Interviewer: How does an antibody grip a mostly helical surface where oily side chains sit right beside polar ones, covering the first kind without stranding the second? That is the problem posed by a carrier domain-containing protein from Pseudomonas.

The target sequence is: MAEIWADVLKVERVGLSDDFFELGGHSLLATQLISRIHTGLGIDIPLRLIFEKPQLNEFIQAFASSGLSLTEDGLSDIEKMMNEMAGI

The starting antibody Fv is: VH: EVQLVESGGGLVRPGRSLRLSCTVSGFISDDDGMSWVRQAPGKGLEWISFIDGKAFNYTKEYAASVKGRFTISRDDSKNIAYLQMNSLKTEDTAVYYCTRDVIVETPSGPIIVMDVWGQGTTVTVSS VL: DIQMTQSPSSLSASVGDRVTITCRTSQDVGRLLAWYQQKPGKAPKLLIFDASRLQTGVPSRFSGSGSGTVFTLTISSLQPEDFAAYYCQQLYSTPLTFGQGTRLEIK

Folding the sequences together gives this model.
Amino acid sequence: MAEIWADVLKVERVGLSDDFFELGGHSLLATQLISRIHTGLGIDIPLRLIFEKPQLNEFIQAFASSGLSLTEDGLSDIEKMMNEMAGI
Amino acid sequence: EVQLVESGGGLVRPGRSLRLSCTVSGFISDDDGMSWVRQAPGKGLEWISFIDGKAFNYTKEYAASVKGRFTISRDDSKNIAYLQMNSLKTEDTAVYYCTRDVIVETPSGPIIVMDVWGQGTTVTVSS
Amino acid sequence: DIQMTQSPSSLSASVGDRVTITCRTSQDVGRLLAWYQQKPGKAPKLLIFDASRLQTGVPSRFSGSGSGTVFTLTISSLQPEDFAAYYCQQLYSTPLTFGQGTRLEIK
């Protein structure tokens, strides 16, 4: 997830507490982020999520608490992100 | 139906300022952006700026040709977008259009579309 | 910045002709390309967005195709009211650049 944010925002790294809009995000980049997540991770995310949860950690946690449509690859990536956030 | 009407154009000398207005009739969403596009006499279209809606923190972008001289803003309580044009040059002479920038869902995800355009207002910068 | 090149810059055609206008981008814009029609003294009008999607109210003789770096606008049977300038625009990255335009004249 952090790599997709970094690529879309044209920054070297994105930390868990970083805010999409503070890193230079806007509506054009937000729409591209959602499209990249769909094609790259198999996750169908509503656009409103990025402005409701603009911090990377909060954005990731929203997947765990919602009934998102997932592929096998998307499930594996979410499991990795959840493990990293939990410190395992 | 959404309609956009630009105003505030006119004849000014180089180095002076103008403020353009884009009045929106009809409904616009908190998600909707606004852009300014200009067209010099006998030339093509040039995108110059956008401002996002409230949902995207009113973020702004500018073309290099106007950055530092022009400021885009909006007042959602009045349904007006503005373009403050400072340090005007003769190459700023153009018809200025405002547009509504909407989010459209597609099978591959959301996209931005500039779907409604105003009639334009003419700015002439001449000594 | 993404450079946008239209070809031809101008053309003359007869009513009933099939007309094709090409837009080339200097980098991959996916499907994030729009086409506009502008009649003399009027504002641009959106014809096509997302490379191939027809805007509401646009006649079905207009169609768009392409992805990546090469896109086409086609008018399948030219009508007298199609005399205008045509512009492509990429909506992939700012600045949201336009092509230089194609002037379509009726013979």

HC and LC mark the antibody's heavy and light chains, each numbered sequentially. What is the evidence?

Designer: All structures are computed, and every verdict on binding comes from a prediction, with nothing measured.

Interviewer: Then what does HC F56Y do, in CDR-H2?

Designer: Predicted affinity decreases. The phenylalanine lies against target F21, S27, A30, L47 and F51, while the tyrosine mutant cannot be placed reliably. Those neighbours are mostly nonpolar, so burying a hydroxyl may cost more than it returns.

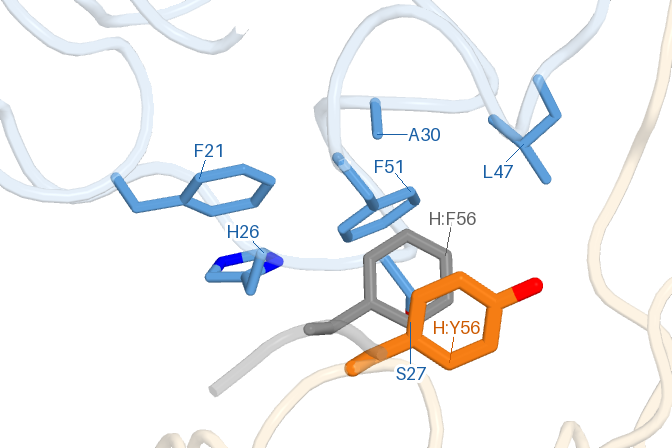
HC F56Y is shown with target F21, H26, S27, A30, L47 and F51, with the old side chain gray, the new one orange and the target's residues blue. In every panel, a dashed line is a polar contact in that particular model; only those that persist from model to model count as bonds in the text.

Interviewer: And HC P110L, in CDR-H3?

Designer: It is predicted to destabilize the complex. The proline rests on target T31 and I34, and with leucine the binding geometry becomes uncertain. Proline restricts its own backbone, so it may shape the loop as well as touch the helix. We keep the starting design.

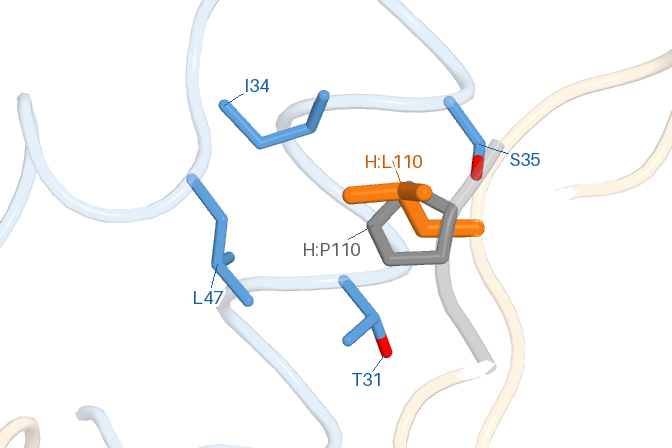
HC P110L appears beside target T31, I34, S35 and L47.

Interviewer: What about HC D31E, in CDR-H1?

Designer: Predicted affinity increases, and this becomes the working design. Aspartate only grazes target F51, whereas glutamate packs against it. The charge is unchanged, so the extra methylene probably supplies useful reach toward the ring.

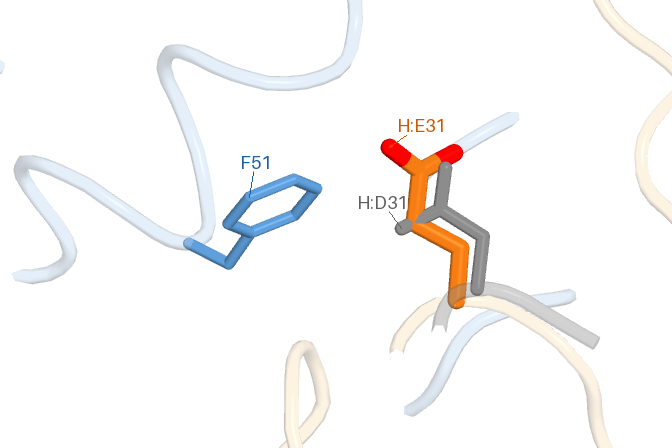
HC D31E is drawn with target F51.

Interviewer: How does LC L96M fare, in CDR-L3?

Designer: It is predicted to be harmless, without being helpful. Methionine settles against target L28, which leucine only brushes, but the added contact brings no clear gain. Leucine stays.

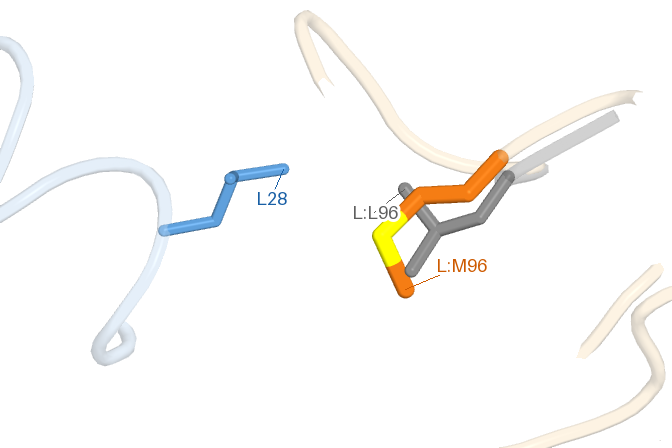
LC L96M is seen next to target L28.

Interviewer: What happens with HC N57R, in CDR-H2?

Designer: This mutation is predicted to stabilize the complex. Asparagine leans on target F21; arginine keeps that contact and adds a salt bridge to target D19. A long side chain with a positive tip seems suited to an aromatic ring with an acid nearby. The working design is now HC D31E/N57R.

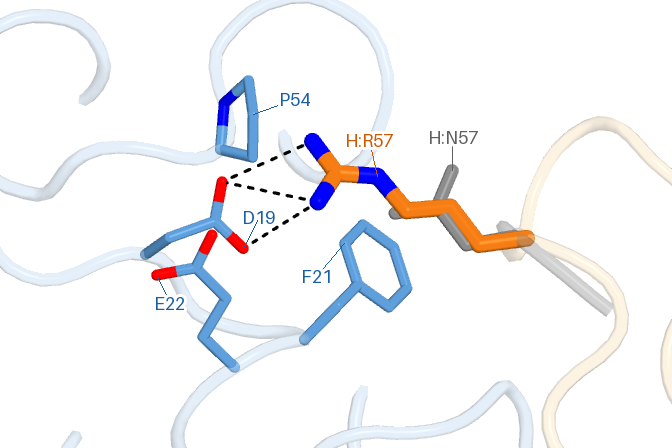
HC N57R is shown among target D19, F21, E22 and P54.

Interviewer: And LC L91P, in CDR-L3?

Designer: Predicted affinity is about the same. Both residues only skim target L28, so there is probably little to lose locally. Elsewhere, HC F56 loses its contact with target A30, at no evident cost. The proline is not adopted.

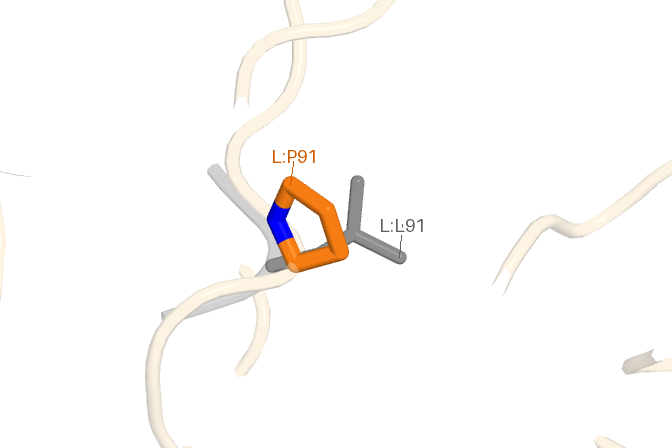
LC L91P is shown with no target residue close enough to draw.

Interviewer: What comes of HC A55M, in CDR-H2?

Designer: The prediction is that it is harmful. Alanine and methionine both contact target F51, but in the mutant HC E31 loses its hold on that ring. The larger side chain may crowd its neighbour out, and a new contact between LC L32 and target Q32 apparently does not compensate. Alanine remains.

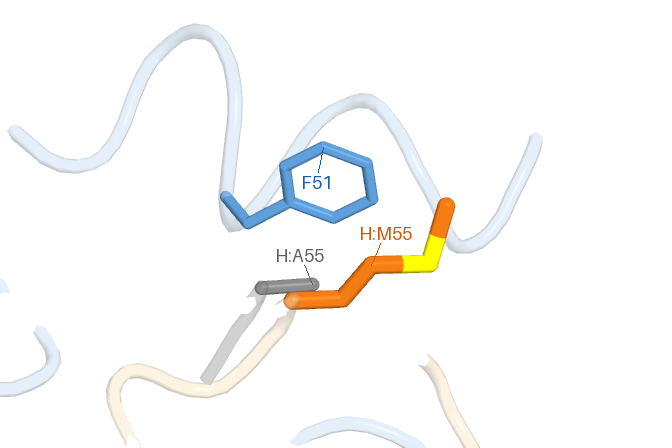
HC A55M is drawn against target F51.

Interviewer: How about HC I103R, in CDR-H3?

Designer: Predicted affinity decreases sharply, and we keep isoleucine. It packs against target L47, while arginine leaves no trustworthy model of the complex. A likely reason is that a charged group is costly to bury against a leucine.

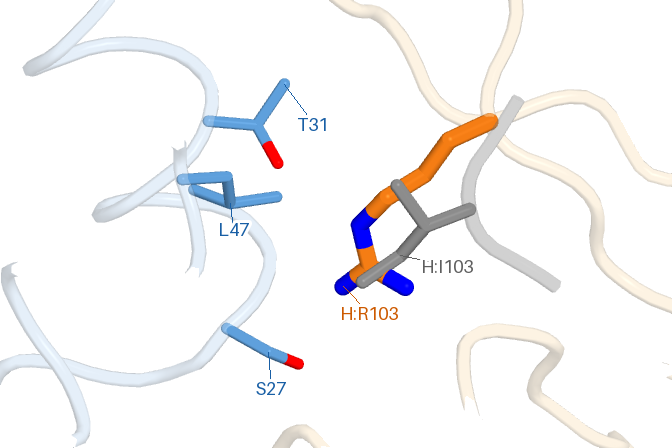
HC I103R appears with target S27, T31 and L47.

Interviewer: What does HC S108L do, in the same loop?

Designer: It is predicted to be neutral, so serine stays. The hydrogen bond to target S35 comes from this residue's backbone, and leucine makes it too. That would explain why the side chain matters little.

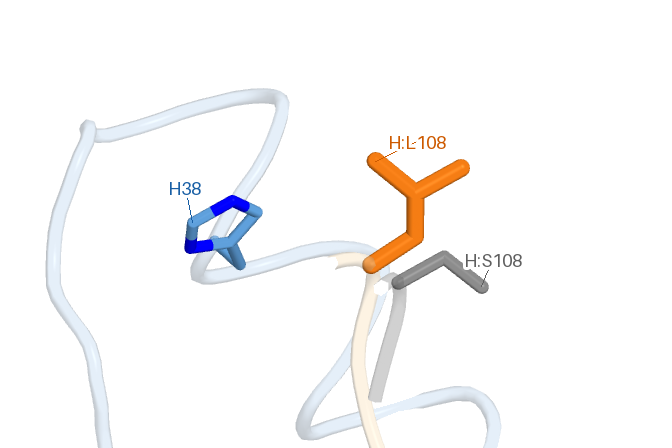
HC S108L is shown near target H38.

Interviewer: And HC D52L, in CDR-H2?

Designer: It is predicted to destabilize the complex severely. Aspartate sits against target S27 and hydrogen-bonds to both its side chain and its backbone. With leucine, no dependable binding arrangement emerges. Although similar in shape, leucine cannot accept those bonds, which probably leaves the target's polar groups unsatisfied. Aspartate stays.

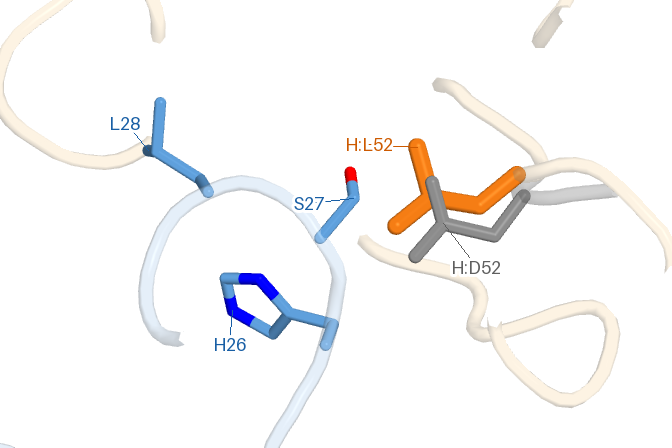
HC D52L, laid onto the earlier design's pose, is shown with target H26, S27 and L28.

Interviewer: What is the result for HC F56W?

Designer: Predicted affinity increases. Tryptophan keeps all of phenylalanine's contacts and also reaches target I50. Meanwhile HC R57 gains a hydrogen bond to the backbone of target F51, and HC S108 loses its backbone bond to target S35. The broader ring seems to fill this hydrophobic patch more fully, which suggests that tyrosine's trouble lies in its hydroxyl more than its size. The working design becomes HC D31E/F56W/N57R.

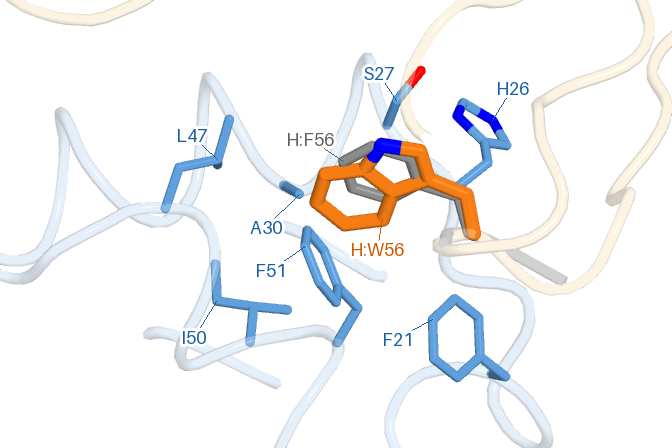
HC F56W is surrounded by target F21, H26, S27, A30, L47, I50 and F51.

Interviewer: How does HC I112V compare, in CDR-H3?

Designer: There is no clear change in predicted affinity. Isoleucine touches target S27, L28 and T31, while the shorter valine retains only L28. Perhaps that hydrophobic contact is the one that counts. Isoleucine is kept.

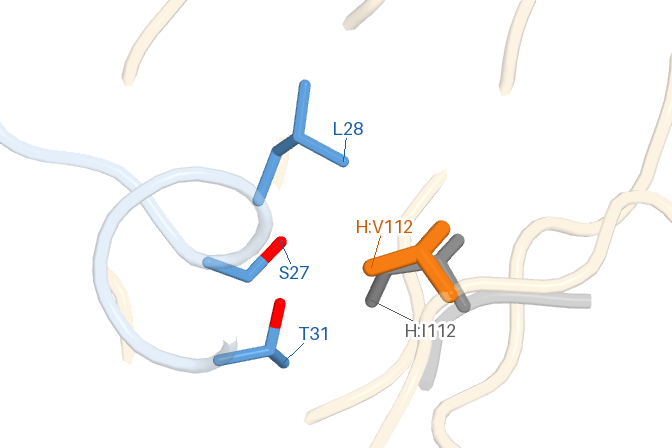
HC I112V is drawn with target S27, L28 and T31.

Interviewer: And LC S93A, in CDR-L3?

Designer: It is predicted to be harmless, with no benefit that would carry it forward. Serine is at the fringe of target L28, and alanine lightly brushes both L28 and Q32. The hydroxyl appears to contribute little.

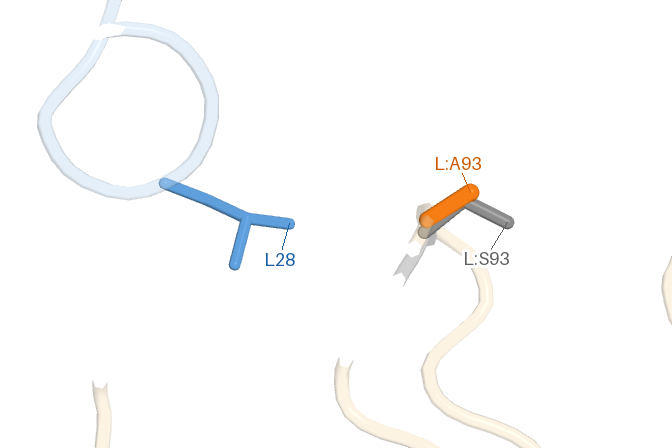
LC S93A is seen beside target L28.

Interviewer: What about HC T59V, in CDR-H2?

Designer: The complex is predicted to be about as stable as before. Threonine makes glancing contact with target F21, G25 and H26, and valine packs more closely on H26 alone. Exchanging a hydroxyl for a methyl looks like an even trade, and threonine stays.

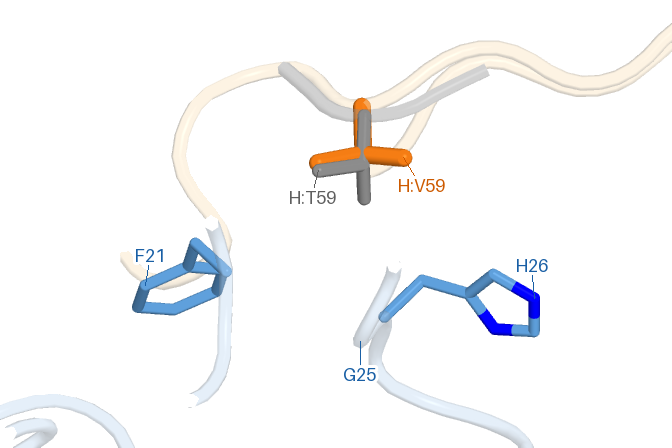
HC T59V is shown with target F21, G25 and H26.

Interviewer: What does HC S108L do now that HC W56 is present?

Designer: Again, predicted affinity hardly moves. The backbone bond to target S35 is already gone in this background, and serine and leucine each only graze that residue. The mutation is left out.

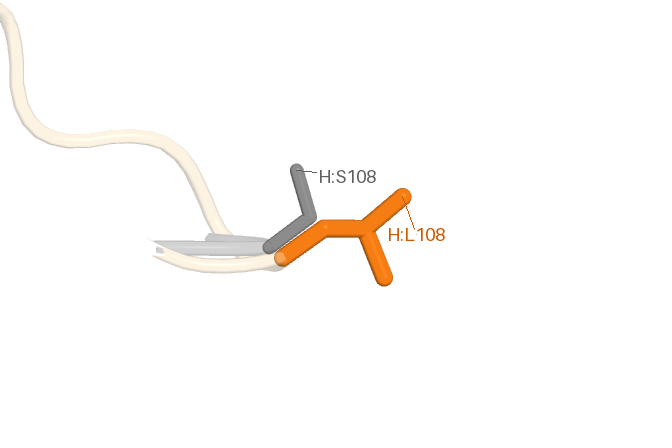
HC S108L is shown with no target residue near enough to be drawn.

Interviewer: Which design comes out best overall?

Designer: HC D31E/F56W/N57R, with the light chain unchanged. Its predicted affinity is far higher than at the start, and its interface is modelled with confidence. HC R57 contacts target F21 and bonds to the backbone of target F51 here, but the salt bridge to D19 no longer appears, so that pairing should not be counted on.

Its sequence is: VH: EVQLVESGGGLVRPGRSLRLSCTVSGFISDEDGMSWVRQAPGKGLEWISFIDGKAWRYTKEYAASVKGRFTISRDDSKNIAYLQMNSLKTEDTAVYYCTRDVIVETPSGPIIVMDVWGQGTTVTVSS VL: DIQMTQSPSSLSASVGDRVTITCRTSQDVGRLLAWYQQKPGKAPKLLIFDASRLQTGVPSRFSGSGSGTVFTLTISSLQPEDFAAYYCQQLYSTPLTFGQGTRLEIK

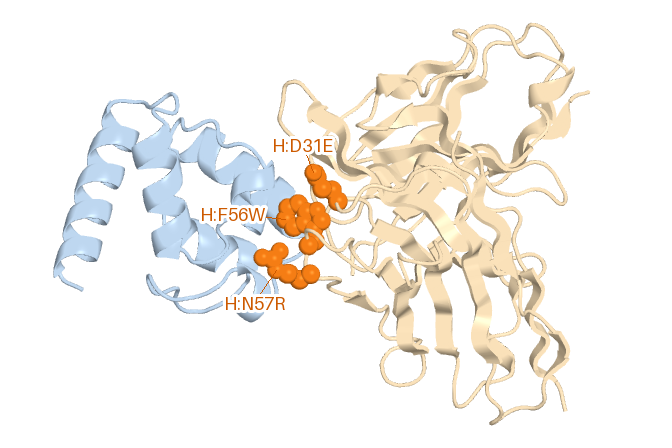
The whole final complex is shown with the target pale blue, the binder pale orange and the side chains that differ from the start as orange spheres.

Interviewer: So what does this target want from a binder?

Designer: The predictions favor an interface led by the heavy chain. HC 56 wants a broad aromatic ring, best filled here by tryptophan, against target F21, A30, L47, I50 and F51. HC 52 wants a hydrogen-bond acceptor such as aspartate for target S27. Around target F51, they favor glutamate's reach at HC 31, a small alanine at HC 55 and a long, hydrogen-bonding arginine at HC 57.

In CDR-H3, they favor hydrophobic isoleucine at HC 103 against target L47, and proline at HC 110 against target T31, I34 and L47. HC F50 and E61 meet target H26, and the backbone of LC Y92 bonds to target Q32, though no mutant tests these three. HC 59, 108 and 112 and LC 91, 93 and 96 tolerate the substitutions tried, without clear gain.

The predictions argue against tyrosine's hydroxyl at HC 56, arginine's charge at HC 103, extra bulk at HC 55, leucine in place of proline at HC 110, and a nonpolar side chain at HC 52.